Scientist: The target is the ribonuclease VapC from Chloroflexota, and the site is a mostly helical surface with adjoining loops and a little strand. The binder is a nanobody, numbered sequentially along its chain.

Target: MTYLLDTCVISEFTRRQPNERVVRWLSEADEDTLYLSVLSIGEIQHGIERLENSPRKEDLRHWLENDLILRFDKRILPLDVPTLLVWGELIGKLEREGRKLPAFDGLIAATALAHDLAIVTRNTVDFEPAGVRVFNPWEEG

Starting nanobody: QVQLQESGGGLVQPGGSLRLSCAASGSTARPYKFGWYRQPPGKQREWVATILLFGLSDYADSVKGRFAISRDNAKNTVYLQMNDLKPEDTAVYYCNADLGGDESWGQGTQVTVSS

Colleague: All the structures and outcomes here are computed predictions, so real binding may differ.

Scientist: What does R30F do in CDR1?

Colleague: It ranks far lower than the start. Binder Arg30 hydrogen-bonds to target Ser27 and Ala29 and forms a salt bridge with Glu31. Phenylalanine has no polar side-chain groups, but this design cannot be placed reliably, so the cause is uncertain.

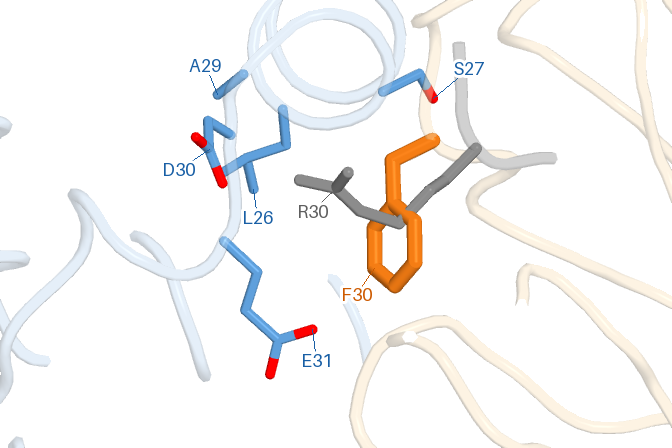
R30F near target Ser27, Ala29 and Glu31, with the old side chain gray, the new one orange and target residues blue. The close-ups each come from a single predicted structure, whose polar contacts are dashed; the text follows the consensus of the predictions, so the two can differ.

Scientist: And Y32W, in the same loop?

Colleague: Predicted affinity rises, making this the best design so far. Like tyrosine, tryptophan rests against target Phe13, Pro18 and Val23, and its larger ring probably covers that nonpolar patch more fully.

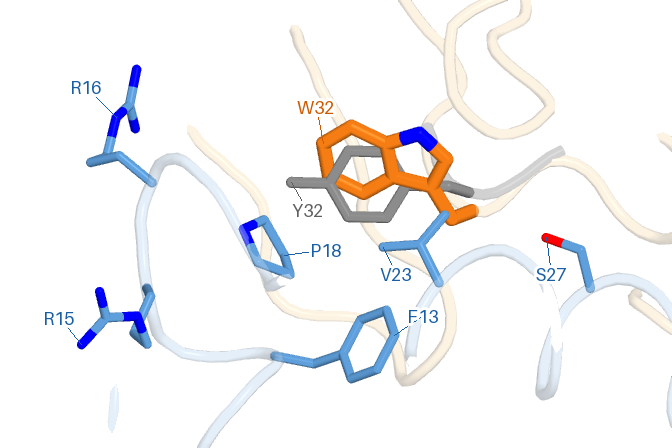
Y32W beside target Phe13, Pro18 and Val23.

Scientist: What about adding S57A in CDR2 and G100P in CDR3?

Colleague: The design ranks higher, and both are kept. Binder Gly100 makes a backbone hydrogen bond to target Arg24, whereas proline nestles against Val23 and Arg24 and may stiffen the loop. Binder position 57 has no lasting contact either way, though the replacements' effects cannot be separated. Binder Arg30 also loses its salt bridge.

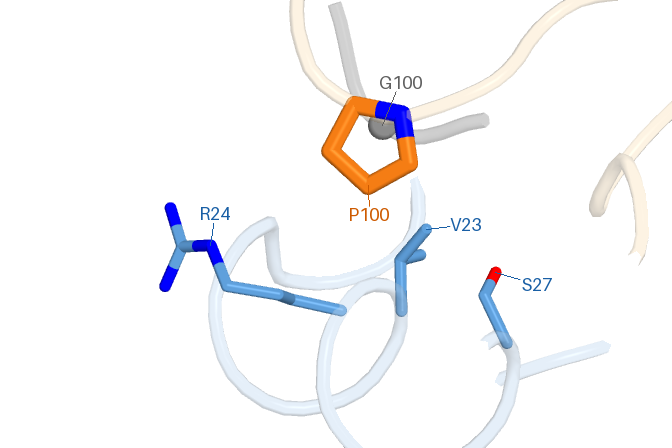
G100P with target Val23, Arg24 and Ser27.

Scientist: How does R30Y fare?

Colleague: It ranks lower than the best design so far. Tyrosine keeps the backbone hydrogen bonds to target Ser27 and leans on Glu31, but loses the bond to target Ala29. Together with R30F, this suggests that aromatic rings fit poorly here.

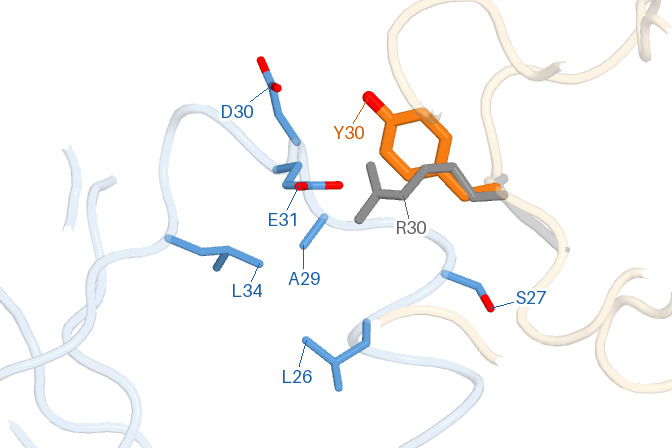
R30Y near target Ser27, Ala29 and Glu31.

Scientist: And A29E in CDR1 with F54N in CDR2?

Colleague: Predicted affinity falls sharply, and no dependable binding arrangement emerges. Beforehand, binder Ala29 touches target Ser27, while binder Phe54 sits among target Ile10, Phe13, Leu26 and Phe72. Small, polar asparagine probably suits that greasy pocket badly, though the glutamate may contribute.

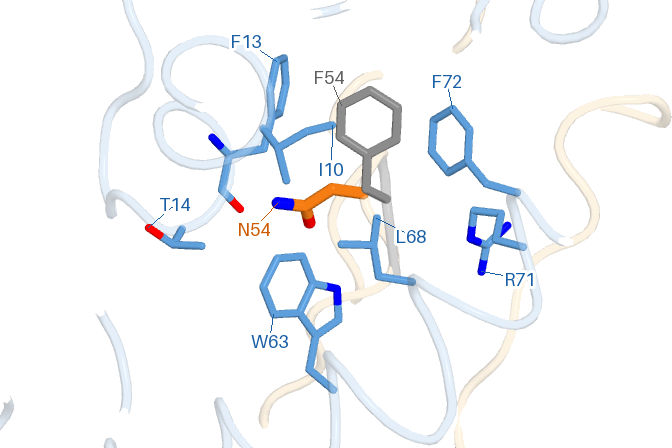
F54N, overlaid on the earlier design's pose, among target Ile10, Phe13, Trp63 and Phe72.

Scientist: What happens with W32A plus L56Y in CDR2?

Colleague: The modelled interface deteriorates greatly. Alanine retains target Val23 but no longer reaches Pro18. Tyrosine keeps leucine's contacts with target Thr14, Leu60 and Trp63 and adds a hydrogen bond to target Arg56. Losing the broad tryptophan ring is a plausible cost, but neither replacement is tested alone.

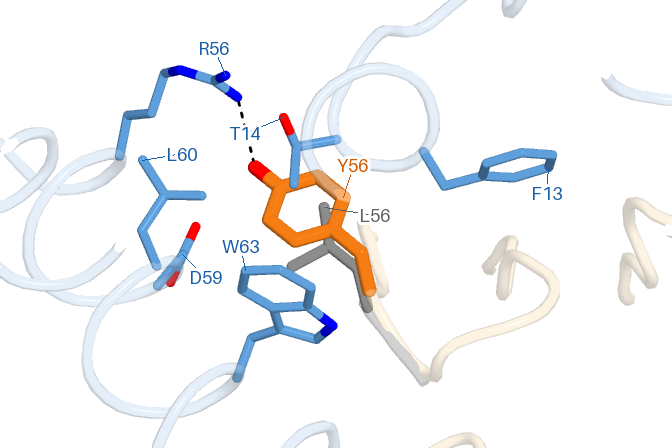
L56Y with target Thr14, Arg56, Leu60 and Trp63.

Scientist: What about L52P and G55R, both in CDR2?

Colleague: That design ranks far lower, with no trustworthy placement. Binder Leu52 only grazes target Phe13 and Arg15, and binder Gly55 brushes target Trp63, Asp67 and Arg71, so lost contacts explain little. Proline may distort the loop, or arginine may crowd a space suited to glycine.

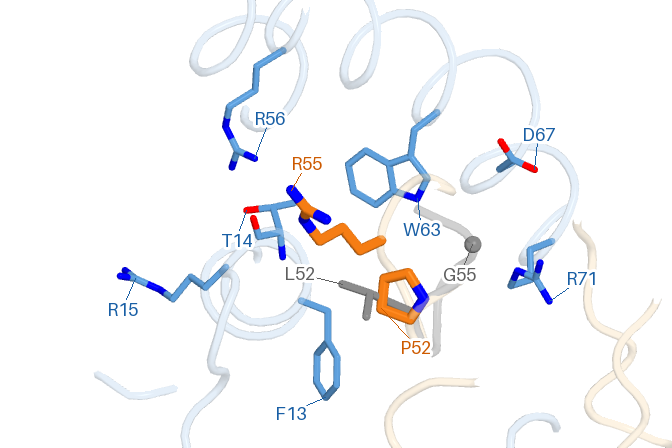
G55R and L52P, overlaid on the earlier design's pose, near target Phe13, Arg15, Trp63 and Arg71.

Scientist: And L56M alone?

Colleague: Predicted affinity is essentially unchanged, so leucine stays. Methionine still meets target Leu60 and Trp63 and exchanges Thr14 for Asp59, apparently an even trade between similarly sized nonpolar side chains.

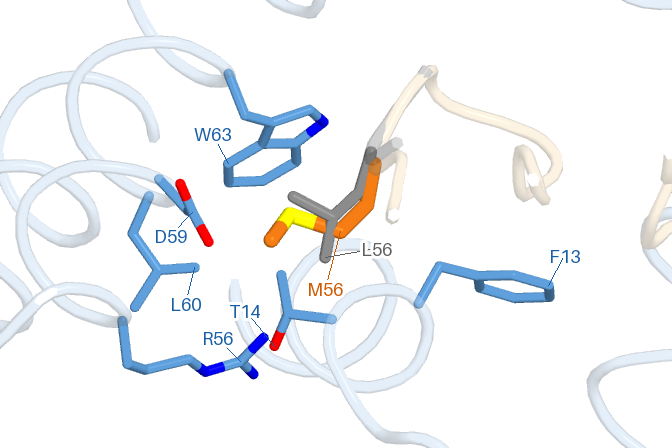
L56M beside target Thr14, Asp59, Leu60 and Trp63.

Scientist: What does L53F do in CDR2?

Colleague: Predicted affinity falls. Phenylalanine preserves leucine's contacts with target Phe13 and Leu26, and adds packing and a backbone hydrogen bond with target Arg71. The contacts don't explain the decline; perhaps the rigid ring is awkward to accommodate.

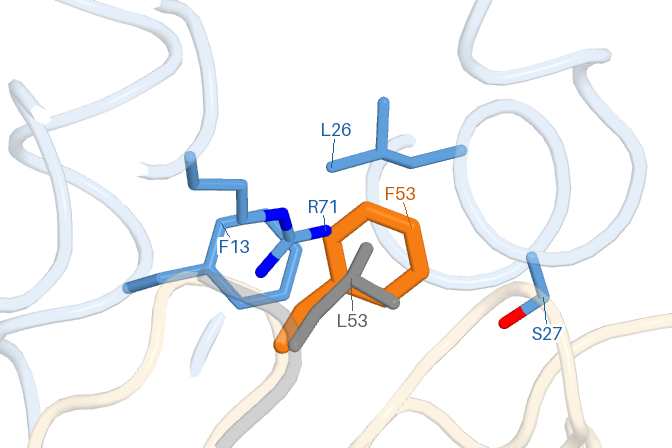
L53F with target Phe13, Leu26 and Arg71.

Scientist: How about L56F with D98Q in CDR3?

Colleague: The modelled interface improves, and both carry forward. Phenylalanine holds target Thr14, Leu60 and Trp63 while also reaching Asp59, and binder Leu52 settles against target Phe13. The ring may fill this patch better. Binder position 98 makes no consistent contact before or after, but removing its charge could also matter.

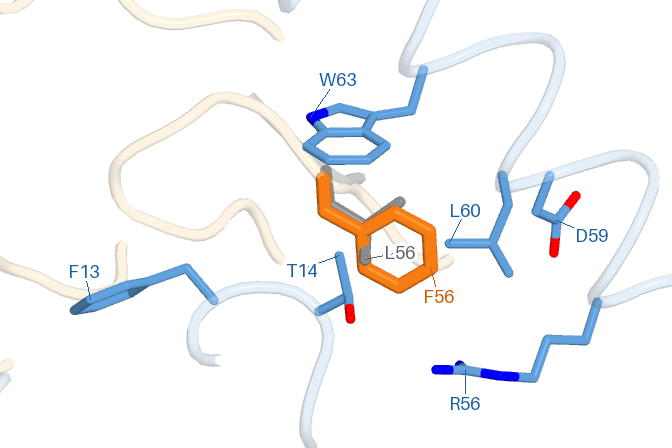
L56F among target Thr14, Asp59, Leu60 and Trp63.

Scientist: And L52Q with F54I?

Colleague: The design ranks far lower. Glutamine trades packing against target Phe13 for a hydrogen bond to the Arg15 backbone. Isoleucine keeps the backbone bond to target Trp63 and touches Ile10 and Phe13, but loses Leu26 and Phe72. Binder Leu53 also leaves target Phe13, so thinner nonpolar packing across the loop is a likely cause.

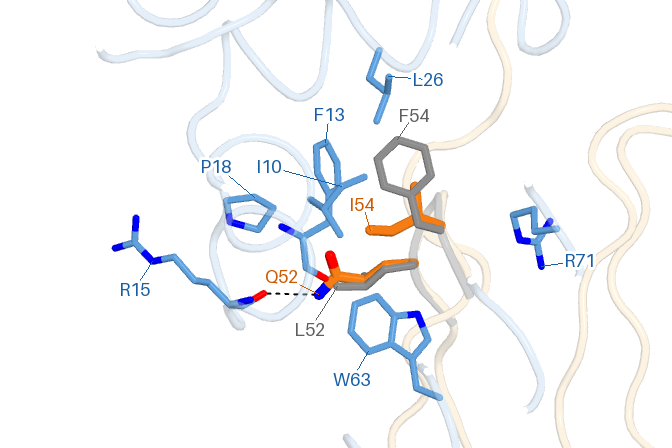
F54I and L52Q near target Ile10, Phe13, Arg15 and Trp63.

Scientist: What comes of W32Y with P100L?

Colleague: Predicted affinity falls steeply. Tyrosine touches target Val23 but misses Pro18, while leucine keeps target Val23 and Arg24 but loses the contact proline now has with Ser27. Both neighboring patches seem less well covered, and the loop may miss proline's rigidity.

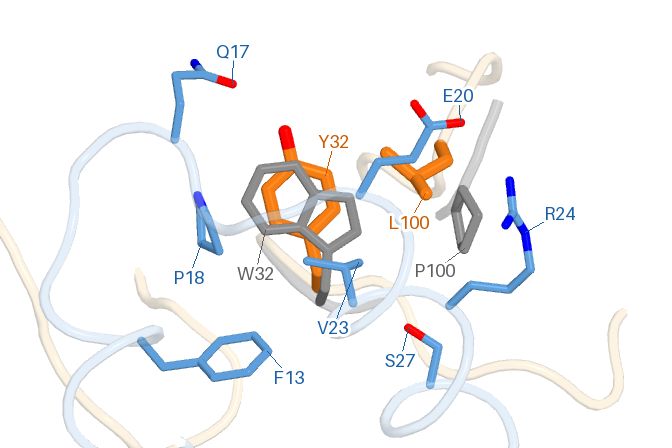
W32Y and P100L with target Pro18, Val23, Arg24 and Ser27.

Scientist: And W32L with P100D?

Colleague: This ranks far lower, and the prediction finds no convincing position for the nanobody. Aspartate might seem a partner for target Arg24, but it puts charge beside nonpolar Val23, while leucine offers target Pro18 less surface than tryptophan. Either could be responsible.

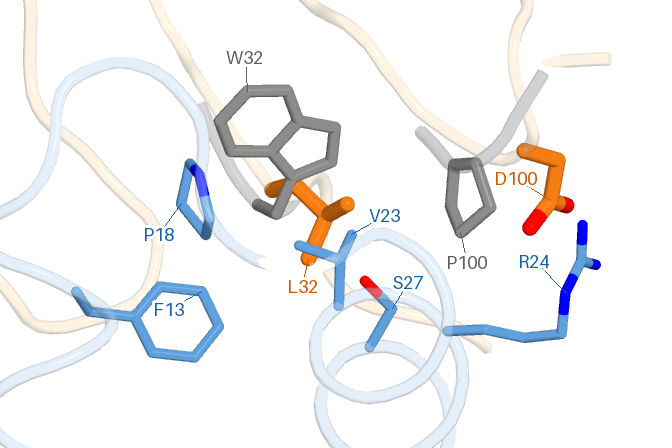
W32L and P100D, overlaid on the earlier design's pose, near target Pro18, Val23 and Arg24.

Scientist: What about F54L with P100Y?

Colleague: The modelled interface deteriorates markedly. Leucine reaches the same target residues as phenylalanine, though it may fill the pocket less completely. Tyrosine stays against target Arg24 and gains a hydrogen bond to Glu28, but gives up Val23 and Ser27. The new bond apparently cannot offset the other changes.

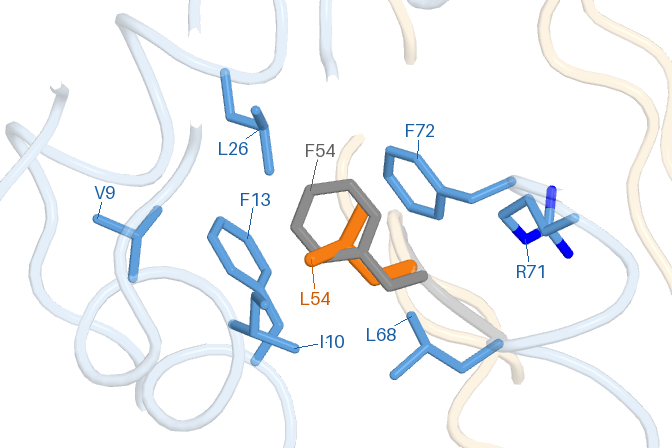
F54L among target Ile10, Phe13, Leu26 and Phe72.

Scientist: How do L53Q and P100I fare together?

Colleague: They rank lower. Glutamine keeps target Phe13 but loses Leu26, and isoleucine gains target Glu20 while leaving Ser27. Binder Ala29 also loses contact with target Ser27, and binder Arg30 loses a hydrogen bond to it, suggesting a looser fit along that helix.

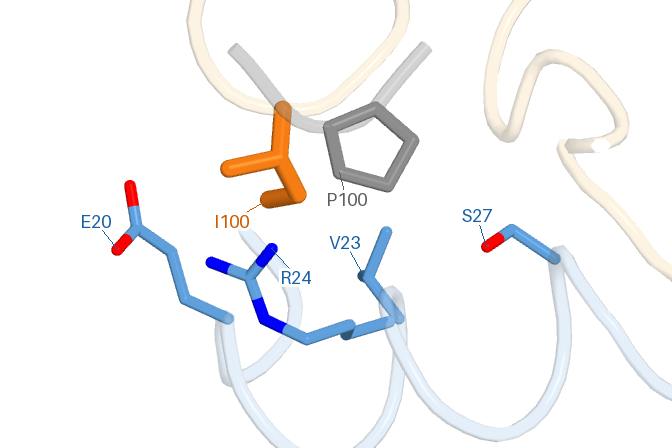
P100I beside target Glu20, Val23, Arg24 and Ser27.

Scientist: And R30I with L53R?

Colleague: Predicted affinity rises, and both are kept. Isoleucine retains only the backbone-to-backbone hydrogen bond with target Ser27. The new arginine lies against target Phe13 and Leu26 as leucine does, while also hydrogen-bonding to the backbones of target Leu26 and Ala29 and forming a salt bridge with Glu31. With its nonpolar stem and charged tip, it appears to take over binder Arg30's polar role, so the replacements may depend on each other.

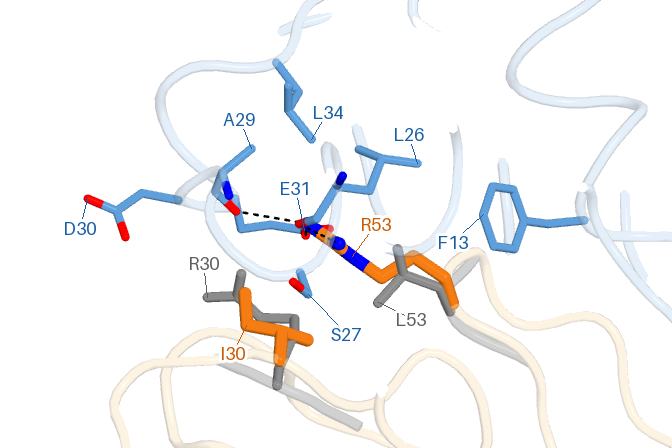
L53R and R30I with target Phe13, Leu26, Ser27, Ala29 and Glu31.

Scientist: Which design is best overall?

Colleague: That one, carrying R30I, Y32W, L53R, L56F, S57A, D98Q and G100P. It ranks far higher than the start, and its interface is predicted with confidence.

Final nanobody: QVQLQESGGGLVQPGGSLRLSCAASGSTAIPWKFGWYRQPPGKQREWVATILRFGFADYADSVKGRFAISRDNAKNTVYLQMNDLKPEDTAVYYCNAQLPGDESWGQGTQVTVSS

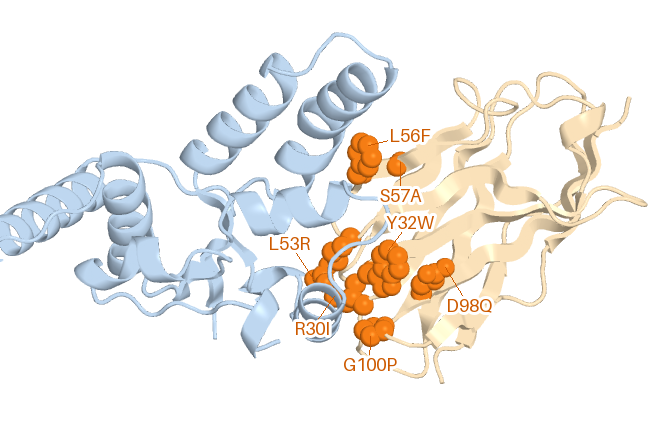
The whole final complex, with the target pale blue, the binder pale orange and side chains that differ from the start as orange spheres.

Scientist: So what does this target want from a binder?

Colleague: The predictions favor aromatic side chains on its nonpolar patches: binder Phe54 in the pocket around target Ile10, Phe13, Leu26 and Phe72, binder Trp32 over target Pro18 and Val23, and binder Phe56 against target Leu60 and Trp63. Binder Leu52 adds packing at target Phe13, and compact binder Pro100 covers target Val23, Arg24 and Ser27. At the polar edge, they favor binder Arg53 reaching target Glu31, paired with binder Ile30, whose backbone holds target Ser27.

They disfavor aromatic rings at binder positions 30 and 53. Designs that shrink binder Trp32 or Phe54, or replace Leu52, Gly55 or Pro100, also rank lower, although that evidence comes from paired replacements. Giving up nonpolar packing while gaining a hydrogen bond is repeatedly a poor trade in these predictions.